# Nanobody substitutions at the surface of a plant defensin-like protein

The starting design was a nanobody modelled against the strands and an adjoining loop of a defensin-like protein from Kalanchoe fedtschenkoi. All structures and binding outcomes here were computed, not measured.

Target: MSYARKMCTLGIGVCGDNCNSLCKQQNPESEGYCNTDTQIPLCFCVYPCGPPDPPPTCRGGTGACDACGDPCCNERCARSYPGGTGACELVYSGVSGCYCYYPC

Starting nanobody: QVQLVESGGGSVQAGGSLRLSCVASGDISNIFVMGWFRQAPGKEREGVAALNRANGAPYYADSVKGRFTVSLDNAKNTVYLQMNSLKPEDTALYYCAAFQRVYGEYSGKGPEIYWGQGTQVTVSA

Computed backbone of the complex, before any changes:
Amino acid sequence: MSYARKMCTLGIGVCGDNCNSLCKQQNPESEGYCNTDTQIPLCFCVYPCGPPDPPPTCRGGTGACDACGDPCCNERCARSYPGGTGACELVYSGVSGCYCYYPC
Amino acid sequence: QVQLVESGGGSVQAGGSLRLSCVASGDISNIFVMGWFRQAPGKEREGVAALNRANGAPYYADSVKGRFTVSLDNAKNTVYLQMNSLKPEDTALYYCAAFQRVYGEYSGKGPEIYWGQGTQVTVSA
């Protein structure tokens, strides 16, 4: 089961050519559309109104891997970044880099 | 609840003018658009003119542009329709309408509409 961010709507008036831009001026995350079901075109803004999305995960290199490999890379990333993990990733033939993944 | 009371209808010869009024009362704090519809015998009801309560931006049906003017007196909660250069095809029952602001979880439904009783406009050749 995935979480879908709750969407809300606000009617702002009769619809003109600028409905979407008016909606974005009030809330950059909103999208405007004209509803014509009532035979009078009305501008509605639809926008997220639930909790914000989780923070993204960032990736960063921390140098070459040594003979210890993944366990040492992971420990290095955990020390470097709160919540960080890491793994050795092949950069080119015979050379691996330690890459960290961390909440940002 | 919202109550809408129209007035100003009547009979006029082609080329004449009439001014319709609609007084809104009750719980009007969430009304964001007010306007006018009309229905001629044997036809479906059609939107005529409307405006935003907040900034007065108007809408007009193509058939009435340049002849009709919608306006609002916020102090009296009254919307007007000034009808000039009337034609026999403008003959209809004219309804005041108030559109309740849609706010909250998106459902895809349009706004709730409150309707007046209608006022008759008859334009003779």

Both chains are numbered sequentially, without an antibody scheme. The nanobody's CDR3 formed backbone hydrogen bonds with target Met7, Thr9 and Gly11. CDR1 and CDR2 covered the target from Gly11 to Val14, while framework and CDR side chains surrounded target Ile40. Each variant was compared with its parent, the best design up to that point.

## CDR3 and the target's strands

The first variant combined L51V and F99R. Binder Leu51 had grazed target Val14, and Phe99 had rested on target Thr38, Ile40 and Leu42. Predicted binding was weaker, and the parent was kept. No reliable pose emerged, but placing a charge against this largely nonpolar patch was a plausible cause.

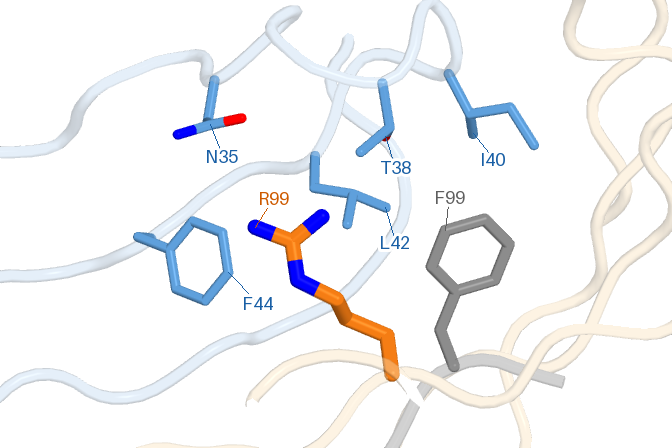
F99R is shown near target Thr38, Ile40 and Leu42, with the old side chain gray, the new one orange and target residues blue. In every panel, a dashed line is a polar contact in that particular model; the text follows the consensus of the predictions, so the two can differ.

G110W and P111F altered neighboring CDR3 positions. Gly110 had made no consistent contact, whereas Pro111 had lain against target Thr38, Leu42 and Phe44. The pair was predicted to stabilize the complex, and this variant became the parent. Trp110 reached target Thr9, Tyr33 and Phe44, and Phe111 kept the proline's partners. Added aromatic burial probably outweighed the contacts lost by binder Phe99 and Val102, although neither substitution was tested alone.

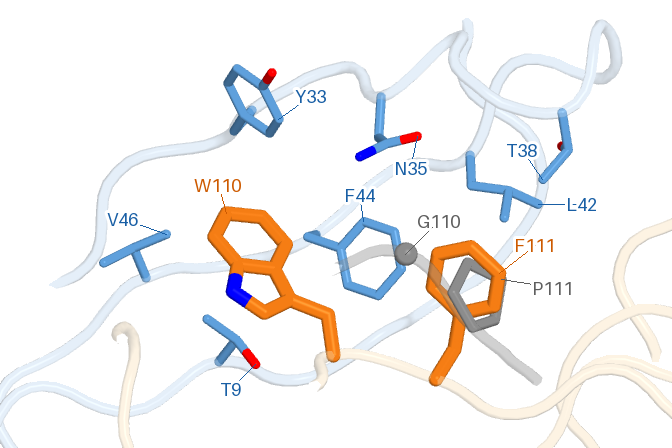
G110W and P111F are shown with target Thr9, Tyr33, Thr38, Leu42 and Phe44.

Next came G104D with Y106H. Binder Gly104 had skirted target Met7 to Thr9, while Tyr106 had bonded to the Met7 backbone and contacted Met7, Thr9 and Val46. Predicted binding was essentially unchanged, so the parent stayed. Neither new residue held a steady contact, and binder Trp110 picked up Val46. This stretch of CDR3 apparently contributed less than its contacts implied.

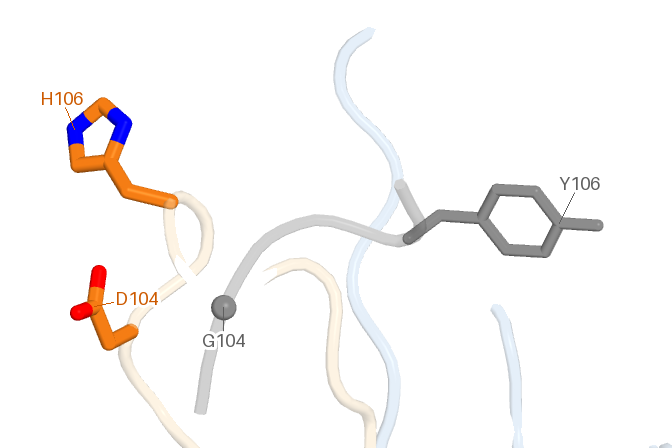
G104D and Y106H are shown with the old binder laid onto the new pose and no target residue close enough to draw.

## CDR1 against the Gly11–Gly13 segment

Binder Phe32 covered target Gly11, Ile12, Gly13 and Phe44, and Glu105 lay against target Lys6. With F32W and E105F, predicted binding was much weaker, and both were discarded. Trp32 kept the old contacts and added Leu42, Phe105 stayed on Lys6, and binder Tyr106 lost its packing against Met7 and Val46. These shifts did not readily explain so large a drop, though the bulkier indole may have fitted poorly.

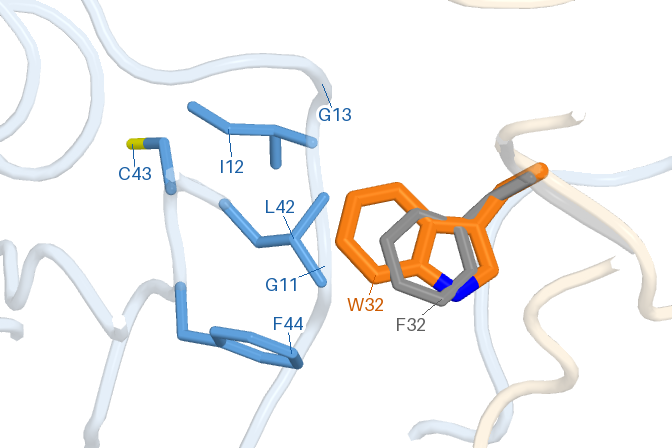
F32W is shown with target Gly11 to Gly13, Leu42 and Phe44, with the old binder laid onto the new pose.

F32L was then paired with F111V, whose original ring sat on target Thr38, Leu42 and Phe44. This variant was predicted to destabilize the complex greatly and was dropped. Leu32 retained only Gly11 and Ile12, and Val111 made no lasting contact. The smaller side chains likely left the hydrophobic surface around Phe44 poorly covered.

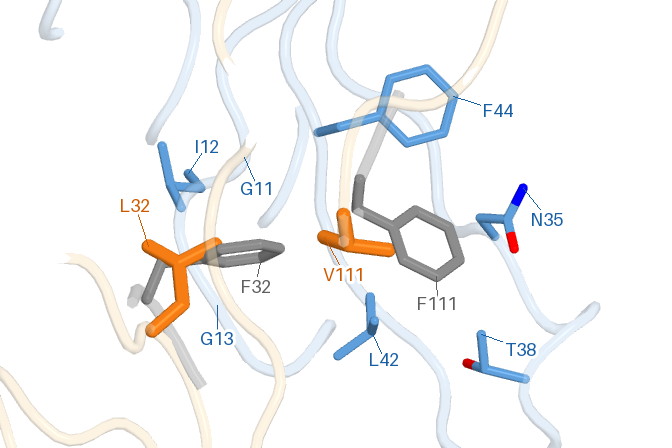
F32L and F111V are shown with target Gly11 to Gly13, Thr38, Leu42 and Phe44.

## Around the rim of the interface

Y59F removed a hydroxyl from CDR2, where the tyrosine had contacted target Val14, Ile40 and Pro41 and hydrogen-bonded to the Gln39 backbone. The score was about level, and the parent was retained. Phe59 preserved the packing without the hydrogen bond, suggesting that the bond added little.

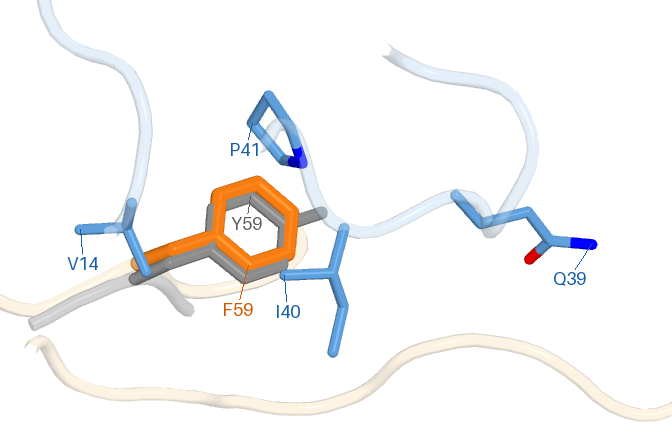
Y59F is shown with target Val14, Gln39, Ile40 and Pro41.

R101K and E105S replaced a hydrogen-bond partner of the target Gly11 backbone and the glutamate beside target Lys6, respectively. Predicted binding hardly moved, and neither was adopted. Lys101 leaned on target Leu10 instead, while Ser105 only brushed Lys6 to Thr9. Neither original polar interaction seemed essential.

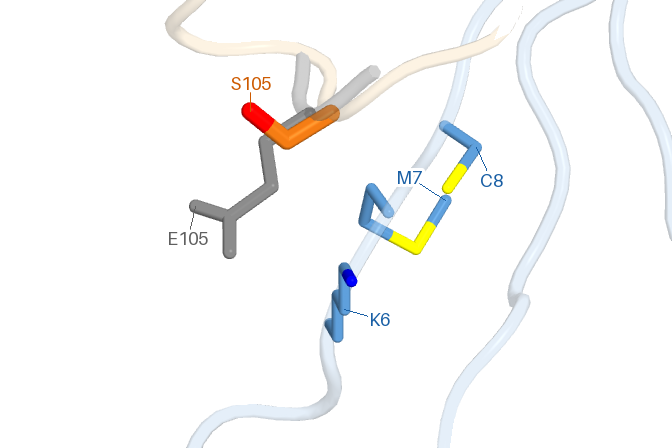
E105S is shown near target Lys6, Met7 and Cys8.

I113V shortened a binder side chain that had scarcely reached target Thr38. It was expected neither to help nor to hurt, and Ile113 remained. Val113 had no steady contact, consistent with a peripheral position.

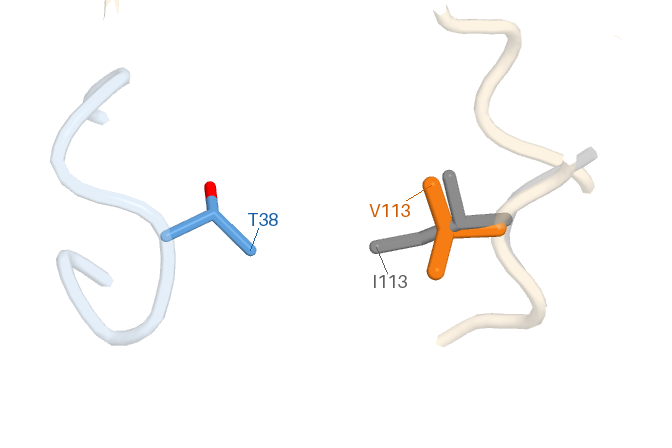
I113V is shown beside target Thr38.

Another variant carried V33S and Y103M. Binder Val33 had nestled against target Gly13, Val14 and Leu42, and Tyr103 had lightly touched Leu10. Predicted binding was unchanged, as was the parent. Ser33 only skimmed the valine's partners, and Met103 had no consistent contact. The contacts did not explain why losing this nonpolar packing cost so little.

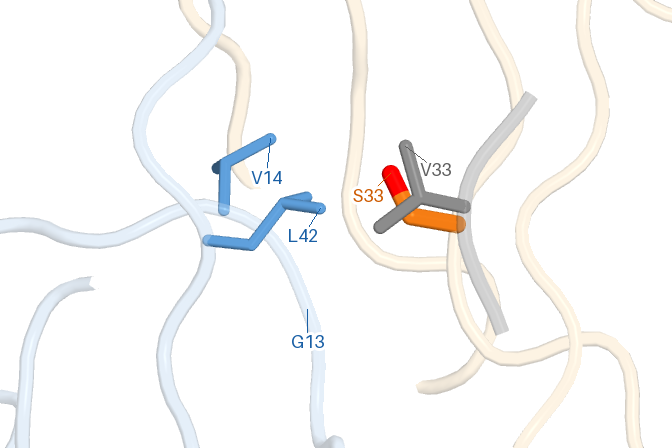
V33S is shown with target Gly13, Val14 and Leu42.

## CDR2 and the surface around Val14

N52T changed a residue that, in the parent, lay on target Gly13 and hydrogen-bonded to the Ile12 backbone. Predicted binding was stronger, and the substitution was carried forward. Thr52 stayed on Gly13 but bonded to the Val14 backbone, as asparagine had in the starting design. The shorter, branched side chain may have held that geometry more firmly.

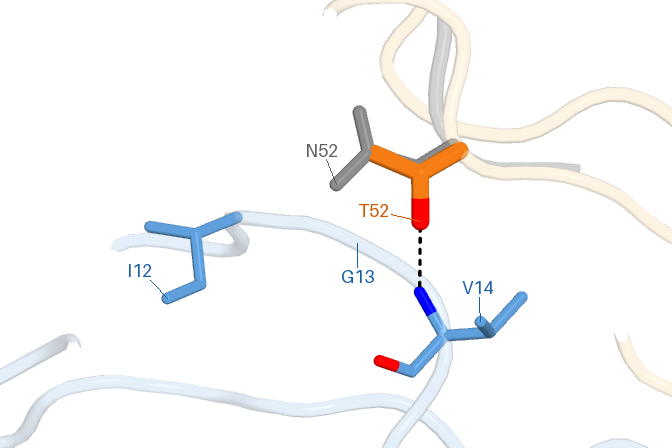
N52T is shown with target Ile12, Gly13 and Val14.

Y59R and E105Y together replaced the ring over target Val14, Ile40 and Pro41 and a glutamate that now formed a salt bridge with target Lys6. The variant scored much like the parent and was set aside. Arg59 gave up Ile40 and Gln39 but bonded to the Cys15 backbone. Tyr105 lacked the salt bridge but spread over target Lys6, Cys8, Cys49 and Gly50. Gains and losses may have balanced.

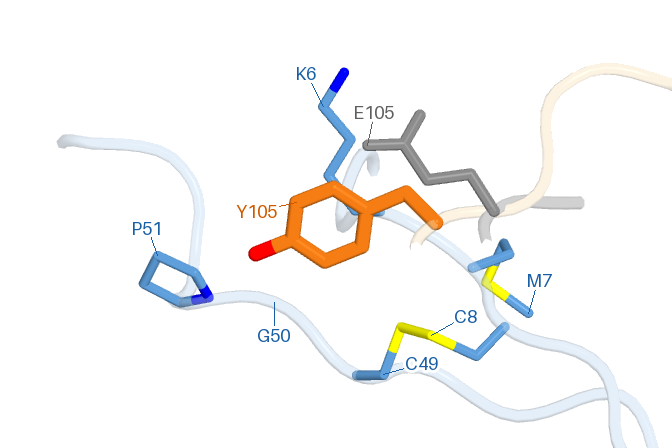
E105Y is shown with target Lys6, Cys8, Cys49 and Gly50.

F32Y added a hydroxyl to the ring covering target Gly11 to Gly13 and Phe44, while A57P altered a residue at the fringe of target Val14. Predicted binding was reduced, so neither was kept. Tyr32 no longer reached Phe44, and Pro57 remained marginal. Binder Tyr59 also lost Val14, and the Glu105 salt bridge disappeared. Either an awkwardly placed hydroxyl or a proline-distorted CDR2 could have been responsible.

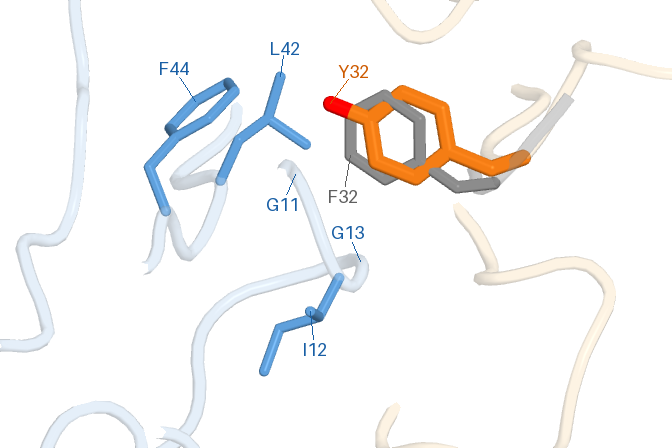
F32Y is shown with target Gly11 to Gly13, Leu42 and Phe44.

A57E lengthened the same lightly contacting alanine. It made no appreciable difference to predicted binding and was not retained. Glu57 packed against target Val14, probably with its charge still exposed to solvent.

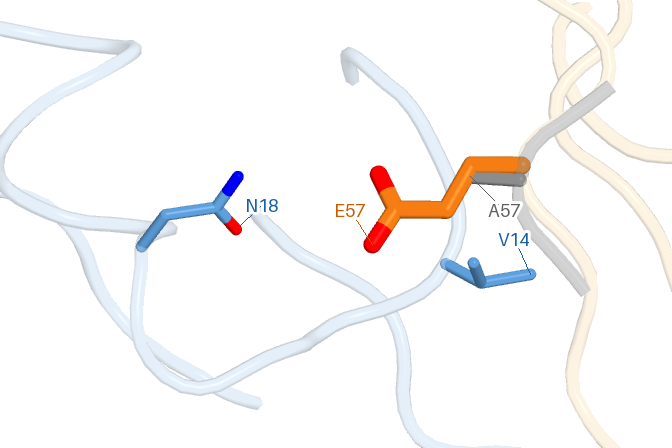
A57E is shown near target Val14 and Asn18.

L51I and I113L were both conservative. Binder Leu51 had barely met target Val14, and Ile113 had no steady contact in this parent. The variant was superior by the score and became the new parent. Ile51 and Leu113 only grazed Val14 and Thr38, respectively, while binder Trp110 gained target Asn35 and Glu105 lost its salt bridge. Direct contacts explained little, so the benefit may have come from subtle repositioning of the loops.

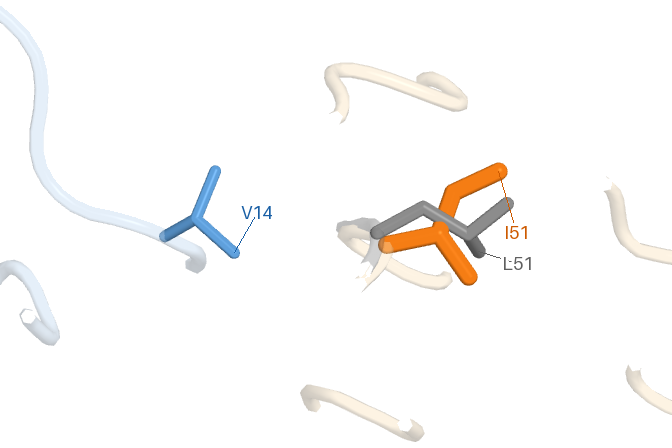
L51I is shown beside target Val14.

Y59W enlarged the ring lying on target Val14, Ile40 and Pro41. Predicted binding stayed about the same, and tyrosine was kept. Trp59 maintained that packing without the bond to Gln39, and binder Phe99 regained Ile40. The site appeared to accept extra bulk without rewarding it.

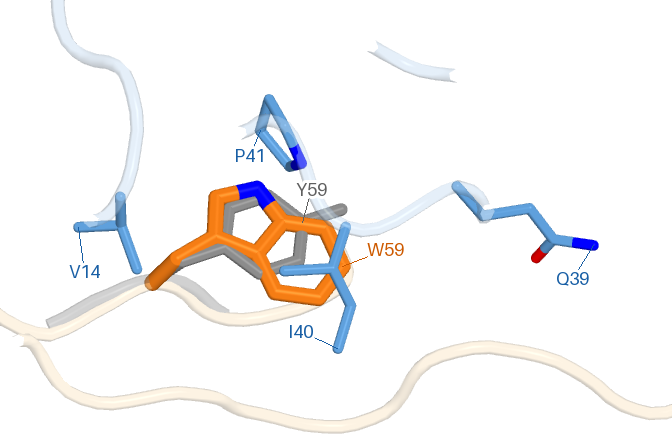
Y59W is shown with target Val14, Gln39, Ile40 and Pro41.

Y59I replaced the same ring, alongside G104I at a glycine that had brushed target Cys8 and Thr9. The combination was expected to hurt binding and was rejected. Ile59 lost Ile40 and the Gln39 bond, and Ile104 packed on Cys8. Binder Glu105 left Lys6, and Tyr106 lost Thr9 and its bond to Met7. Similar losses had been tolerated earlier, so their accumulation, or strain from a branched residue at 104, may have mattered.

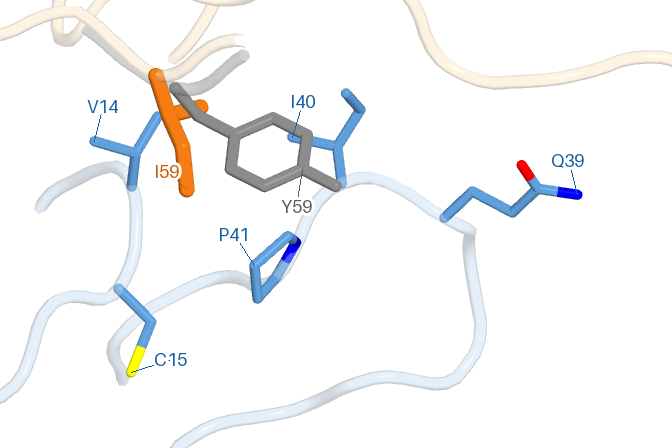
Y59I is shown with target Val14, Cys15, Gln39, Ile40 and Pro41.

## The resulting complex

The best design carried L51I, N52T, G110W, P111F and I113L. Its predicted binding was far stronger than that of the starting nanobody, and its interface was modelled with confidence.

Final nanobody: QVQLVESGGGSVQAGGSLRLSCVASGDISNIFVMGWFRQAPGKEREGVAAITRANGAPYYADSVKGRFTVSLDNAKNTVYLQMNSLKPEDTALYYCAAFQRVYGEYSGKWFELYWGQGTQVTVSA

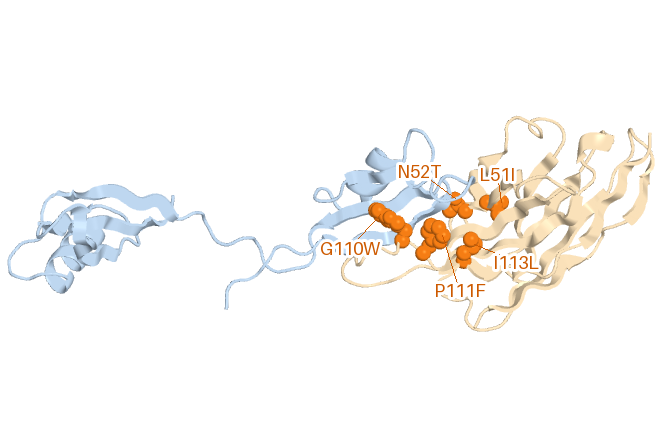
The final complex is shown with the target pale blue, the binder pale orange and side chains that differ from the start as orange spheres.

## What the target wants from a binder

The predictions favored aromatic coverage of target Leu42, Phe44 and their neighbors. Binder Trp110 and Phe111 supplied this as a pair, and Phe32 extended it across the flat Gly11–Gly13 segment. Every variant replacing Phe32 scored lower, though each also carried another substitution. Threonine was preferred to asparagine at binder position 52, bonding to the target Val14 backbone. Ile51 and Leu113 were favored together despite little direct contact.

Binder position 59 accepted any of the aromatic rings tried over target Val14, Ile40 and Pro41. Positions 33, 101, 103, 105, 106 and, for glutamate, 57 tolerated change in the combinations tested, and a salt bridge to target Lys6 appeared dispensable.

On the evidence of paired substitutions, the predictions argued against shrinking Phe32 and Phe111, putting tryptophan or tyrosine at 32, or placing arginine at 99 against the hydrophobic patch. Proline at 57 and isoleucine at 59 and 104 also warranted caution.